The binder covered a surface of strands and adjoining loops on a TIGR03067 domain-containing protein from Planctomycetia, where hydrophobic side chains lay among polar and charged ones.

Target sequence: MADDESADTKDQTVQGTWVLQSAIAEGSTVLTKGAAEITLGKETYLTRMSGNVVDKGTYIENKNQKPWRMDLVSKQLDGKLQAIYKLEKGQLIVCYAIGKDTMRPKAFDAGRPGVVVITYKRK

The starting design was a helical minibinder of 74 residues: DPSVGSQFRGVKLIYGAFMEKVNPVTPEEKELAELFEEYMELFEKYLAGDKSKELKDQIYDQFEKILKKIKEIQ

Computed backbone of the complex, before any changes:
Amino acid sequence: MADDESADTKDQTVQGTWVLQSAIAEGSTVLTKGAAEITLGKETYLTRMSGNVVDKGTYIENKNQKPWRMDLVSKQLDGKLQAIYKLEKGQLIVCYAIGKDTMRPKAFDAGRPGVVVITYKRK
Amino acid sequence: DPSVGSQFRGVKLIYGAFMEKVNPVTPEEKELAELFEEYMELFEKYLAGDKSKELKDQIYDQFEKILKKIKEIQ
Repeated sequence: MADDESADTKDQTVQGTWVLQSAIAEGSTVLTKGAAEITLGKETYLTRMSGNVVDKGTYIENKNQKPWRMDLVSKQLDGKLQAIYKLEKGQLIVCYAIGKDTMRPKAFDAGRPGVVVITYKRK
Repeated sequence: DPSVGSQFRGVKLIYGAFMEKVNPVTPEEKELAELFEEYMELFEKYLAGDKSKELKDQIYDQFEKILKKIKEIQ
């Protein structure tokens, strides 16, 4: 039913547990196997690999402009990660800088040097 | 430094997937594994407190070698 599909789309929350499907850097697809997960609470995130917590911190969304923005602050690592994200076909797609230029990406361009595009699927 | 933290998150995911896949059996895969190990050694110094520009530059240079090698293998 269109309303059921629209309800899934309209219930577009990042909250929940997401399983890593892929990461793409510099146009190269990197597939991850194993139980890498990110759990997003109301204002917190927690990343597990093989059941072990490997990162945690806080996040803030800003949906007032496209692409939607997410800022993540790790309790372990320096600084604020300035990302863009989208929810699409049951996936959470996140893009952020991994090179020397730390500016927020303006597009999900996995071919661009210095960025990564990460795809998660809801668990 | 936010850029080092962001890079480490990306590298850790890629490295975990690489090491879990299979034992490296080609010279190219062995070279890639060595590049990751060297990156991890540099990053451990960063976590231990060395925040120098020289170390950060080494970490970035090592990361670029990793990406270049991944692209060559693919």

All structures and binding effects were computed, and no binder was made or tested. Each variant carried binder mutations on the incumbent, the best design up to that point, and was compared with it.

Asparagine in place of Ser3, early in the first helix, was predicted to leave the stability of the complex essentially unchanged. It rested against the target's Thr102, which serine had only grazed, while contacts elsewhere were both gained and lost. The starting design remained the incumbent.

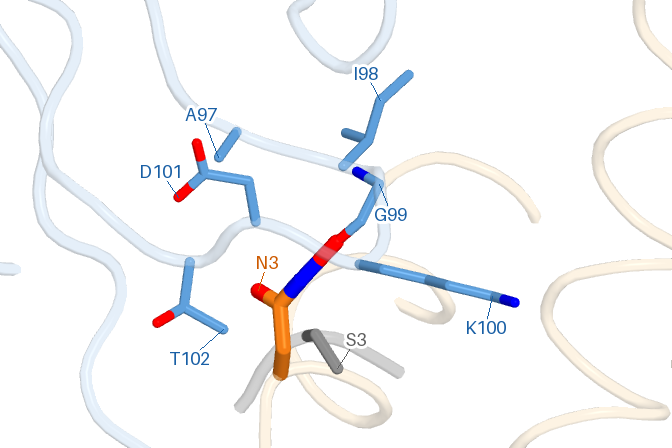
Asparagine (new, orange) in place of Ser3 (old, gray), near target residues (blue) including Lys100 and Thr102. Throughout, dashed lines are the polar contacts of just the one model drawn; the text counts only contacts that most of the models share.

Methionine in place of Leu13, together with phenylalanine in place of third-helix Tyr60, was predicted to stabilize the complex. Position 13 traded the target's Ile118 for Leu31 and Met49, nonpolar partners suited to a flexible hydrophobic chain. Phe60 lay against the target's Gly99 and Lys100 as tyrosine had. Among other shifts, binder Asp57 gained a salt bridge to target Lys100, and binder Arg9 lost its hydrogen bond to target Tyr45. Both mutations were carried forward, their contributions unseparated.

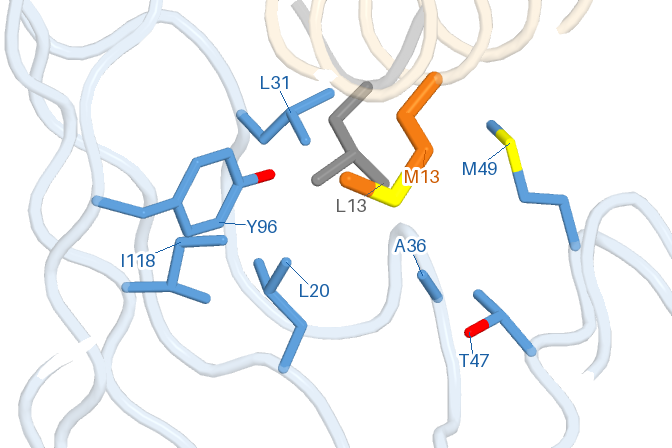
Methionine in place of Leu13, with target residues including Leu31, Met49 and Ile118.

With tyrosine in place of Ile70, the prediction was a large destabilization, and the variant was discarded. Isoleucine had packed from the third helix against the target's Val30. The variant yielded no reliable binding pose, so crowding by the larger ring was only a conjecture.

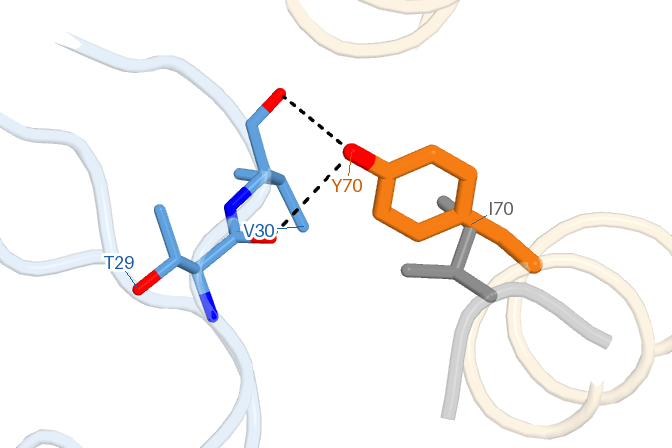
Tyrosine in place of Ile70, with target Thr29 and Val30.

Leucine in place of Phe60 was predicted to destabilize the complex severely and was rejected. This variant also could not be placed on the target with confidence. Because tyrosine and phenylalanine had both covered the target's Gly99 and Lys100, that loop probably favored a flat aromatic ring.

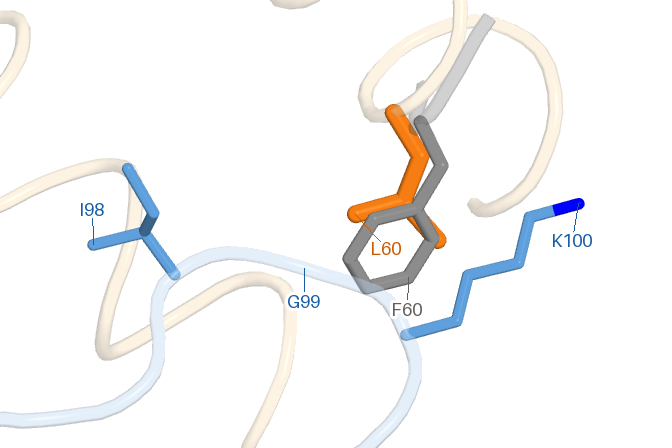
Leucine in place of Phe60, with target Ile98, Gly99 and Lys100.

Isoleucine in place of first-helix Gly16 was predicted to stabilize the complex and joined the incumbent. Glycine had scarcely reached the target's Met49, whereas isoleucine packed against it. The added side chain probably buried nonpolar surface, and removing a glycine may also have steadied the helix.

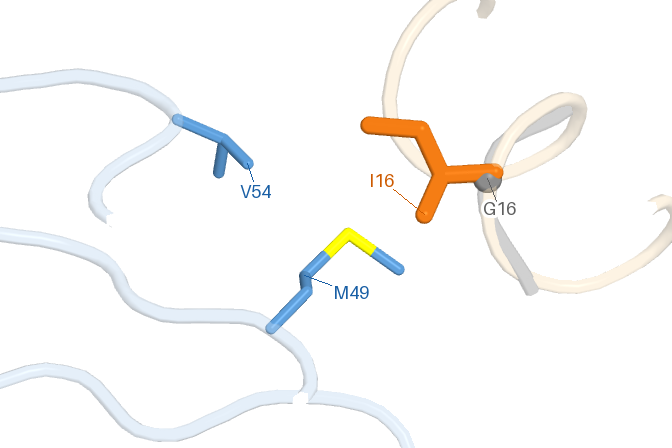
Isoleucine in place of Gly16, with target Met49 and Val54.

Leucine in place of Pro24 had no appreciable effect on predicted stability and was not kept. At this loop position, neither residue made lasting contact with the target.

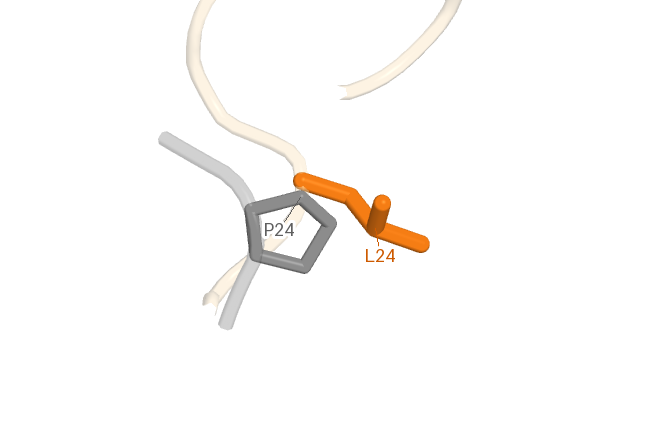
Leucine in place of Pro24, with no target residue near enough to draw.

For methionine in place of third-helix Leu67, predicted stability stayed about level. Methionine retained the contact with the target's Ala25 and exchanged Glu26 for Val30. Either hydrophobic chain apparently served, and leucine stayed.

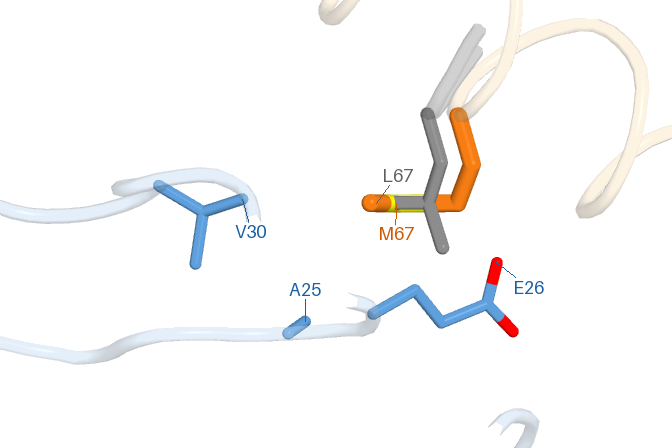
Methionine in place of Leu67, with target Ala25, Glu26 and Val30.

Proline in place of Ser3 was predicted to destabilize the complex and was dropped. Serine by then touched the target's Lys100, whereas proline had no consistent partner. Since asparagine had been tolerated, the cost may have come from losing a polar side chain or from constraining the backbone.

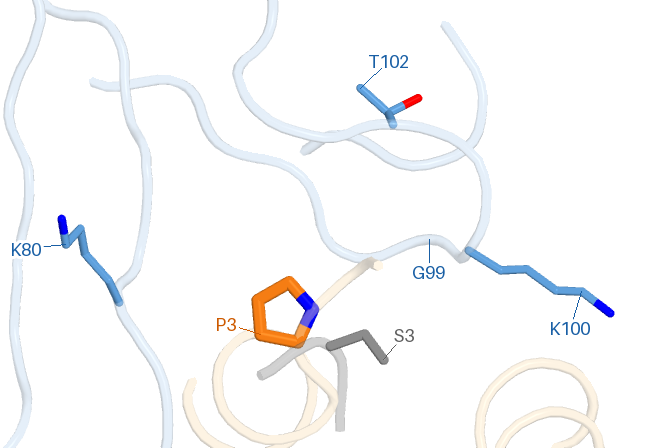
Proline in place of Ser3, with target residues including Lys100 and Thr102.

Leucine in place of first-helix Ala17 brought a large predicted destabilization, so alanine was retained. Alanine had lightly brushed the target's Leu31 and Met49. Leucine pressed against Leu31 and Ala35, while binder Leu67 lost contact with target Ala25. This suggested that the extra bulk shifted the binder on its site.

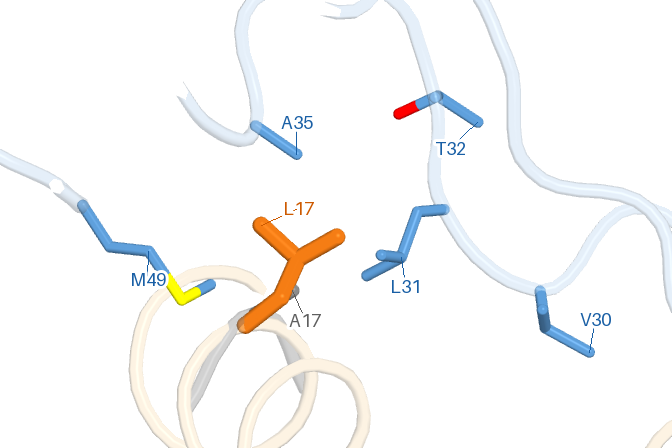
Leucine in place of Ala17, with target residues including Leu31, Ala35 and Met49.

Phenylalanine in place of Gly5 and leucine in place of Gly10, both in the first helix, were together predicted to stabilize the complex greatly. Gly5 had only skimmed the target's Leu77, but Phe5 lay against Leu77 and Asp78. Gly10 had lacked a regular partner, whereas Leu10 met the target's Ile98 and Val116. Binder Ile16 also reached target Val54. Hydrophobic burial and a firmer helix were plausible causes, although the gain could not be assigned to either mutation. The pair entered the incumbent.

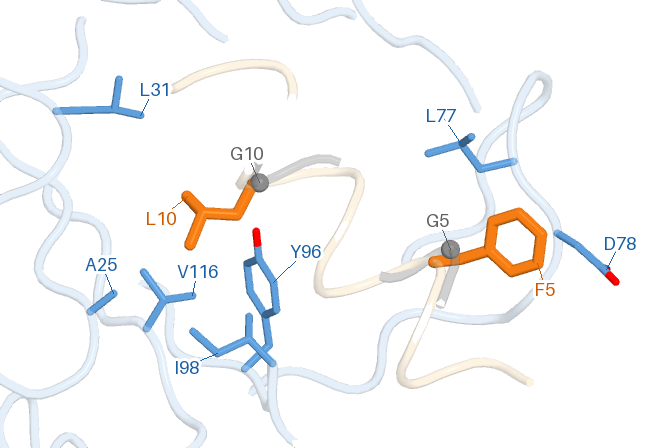
Phenylalanine in place of Gly5 and leucine in place of Gly10, with target residues including Leu77, Asp78, Ile98 and Val116.

Methionine in place of first-helix Glu20 was neutral in the prediction and was not adopted. It gave up a hydrogen bond to the target's Ser50 for a glancing contact. That bond evidently added little, perhaps because water competed for it.

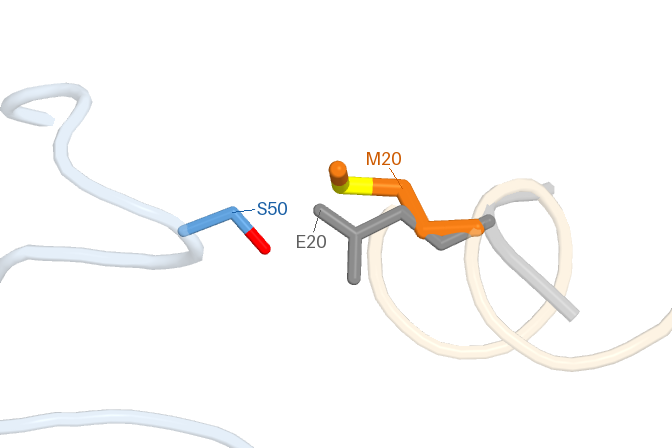
Methionine in place of Glu20, with target Ser50.

Lysine in place of first-helix Ile14 was predicted to destabilize the complex and was set aside. It kept isoleucine's contacts with the target's Val30 and Leu31 and added a hydrogen bond to the Val30 backbone. However, binder Phe5 changed some partners, and binder Leu10 lost target Ile98. The new bond probably did not repay the cost of placing a charge against nonpolar side chains.

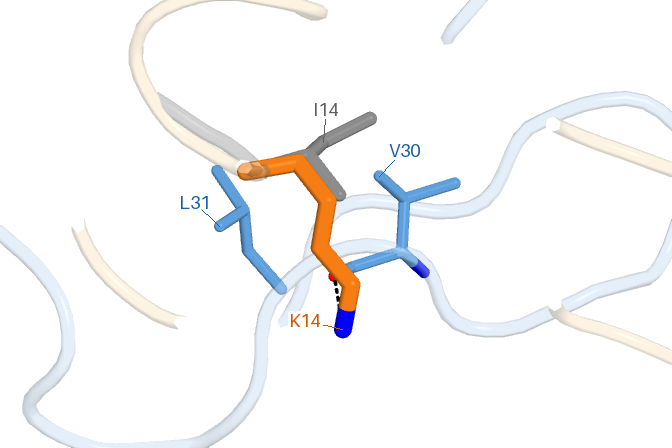
Lysine in place of Ile14, with target Val30 and Leu31.

Phenylalanine in place of Leu10 left predicted stability much as it was. The ring added the target's Ala23 and Val30 to the existing partners, Ile98 and Val116. There was apparently room for it, but the wider contact brought no advantage, and leucine remained.

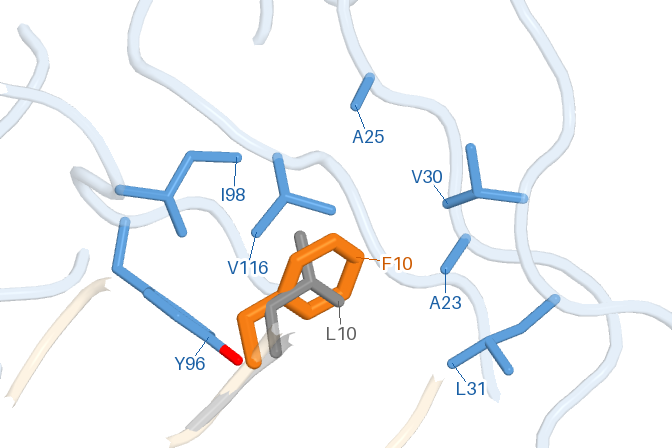
Phenylalanine in place of Leu10, with target residues including Ala23, Val30, Ile98 and Val116.

Glutamine in place of Ile14 was predicted to destabilize the complex and was rejected. It still touched the target's Val30 and Leu31, so the identity of its partners did not explain the loss. Taken with lysine, this uncharged residue suggested that polarity, or the loss of isoleucine's branched shape, mattered more than charge alone.

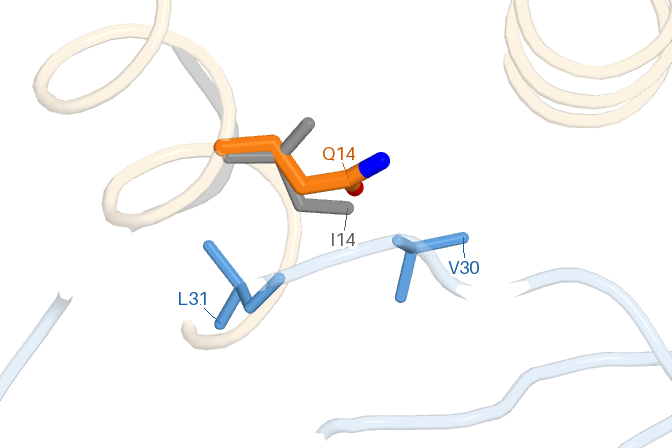
Glutamine in place of Ile14, with target Val30 and Leu31.

With valine in place of Leu10, the predicted complex was about as stable as before. Valine kept the target's Ile98 and Val116 and also met Tyr96. The incumbent stood, and this position appeared to accept hydrophobic residues of quite different sizes.

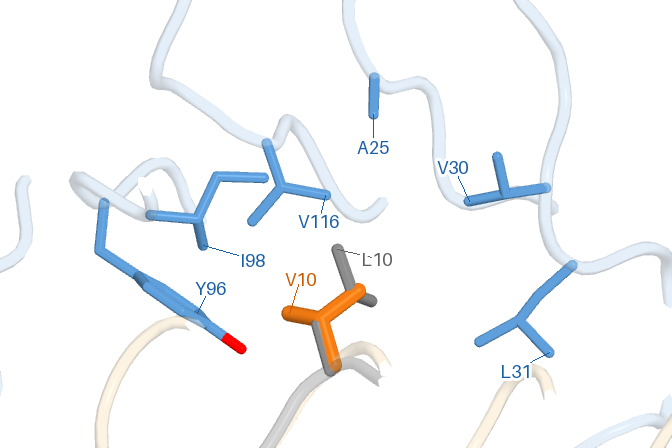
Valine in place of Leu10, with target residues including Tyr96, Ile98 and Val116.

Histidine in place of Phe5, combined with glycine in place of Leu10, was predicted to destabilize the complex, and neither was kept. Histidine retained the target's Asp78 but lost Leu77, while glycine gave up Ile98 and Val116. Both mutations removed hydrophobic packing, so either or both could have been responsible.

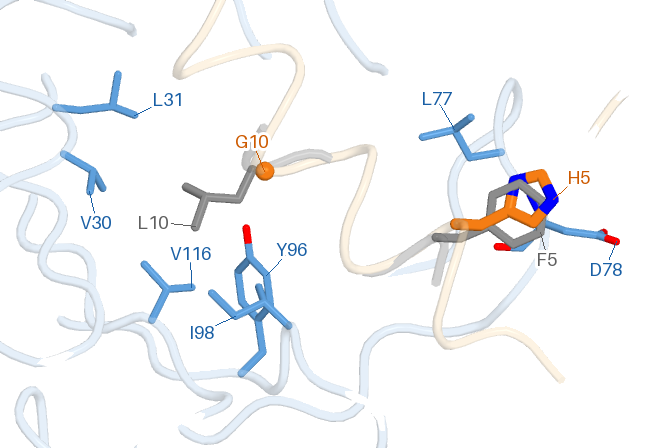
Histidine in place of Phe5 and glycine in place of Leu10, with target residues including Leu77, Asp78, Ile98 and Val116.

Tyrosine in place of Phe5 made no clear difference to predicted stability. Its ring lay against the target's Leu77 and Asp78 just as phenylalanine's had, and the hydroxyl seemed to add nothing. Phenylalanine stayed.

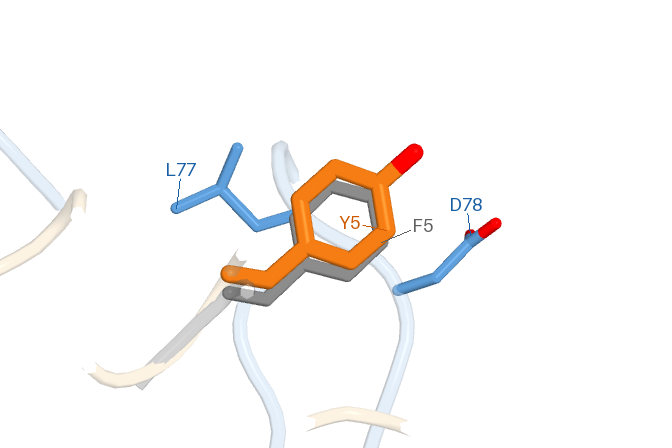
Tyrosine in place of Phe5, with target Leu77 and Asp78.

The best design overall carried Phe5, Leu10, Met13, Ile16 and Phe60. Its interface was modelled with confidence, and its complex was predicted to be far more stable than that of the starting design.

Final sequence: DPSVFSQFRLVKMIYIAFMEKVNPVTPEEKELAELFEEYMELFEKYLAGDKSKELKDQIFDQFEKILKKIKEIQ

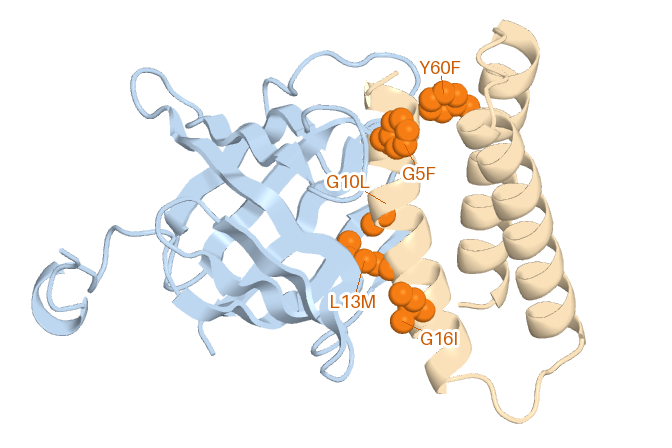
The whole final complex, with the target pale blue, the binder pale orange and side chains that differ from the start as orange spheres.

The predictions favored a hydrophobic face on the binder's first helix. This meant phenylalanine or tyrosine at position 5 against target Leu77 and Asp78, and leucine, valine or phenylalanine at position 10 against target Ile98 and Val116. Met13, Ile14 and Ile16 continued that face across target Val30, Leu31, Met49 and Val54. On the third helix, the predictions favored an aromatic ring at position 60 over target Gly99 and Lys100, with leucine or methionine at position 67. Salt bridges from binder Arg9 to target Asp55 and binder Asp57 to target Lys100 accompanied this packing, although neither was varied directly. The choices to avoid, by these predictions, were proline at position 3, histidine at 5 combined with glycine at 10, polar residues at 14, leucine at 60, and added bulk such as leucine at 17 or tyrosine at 70.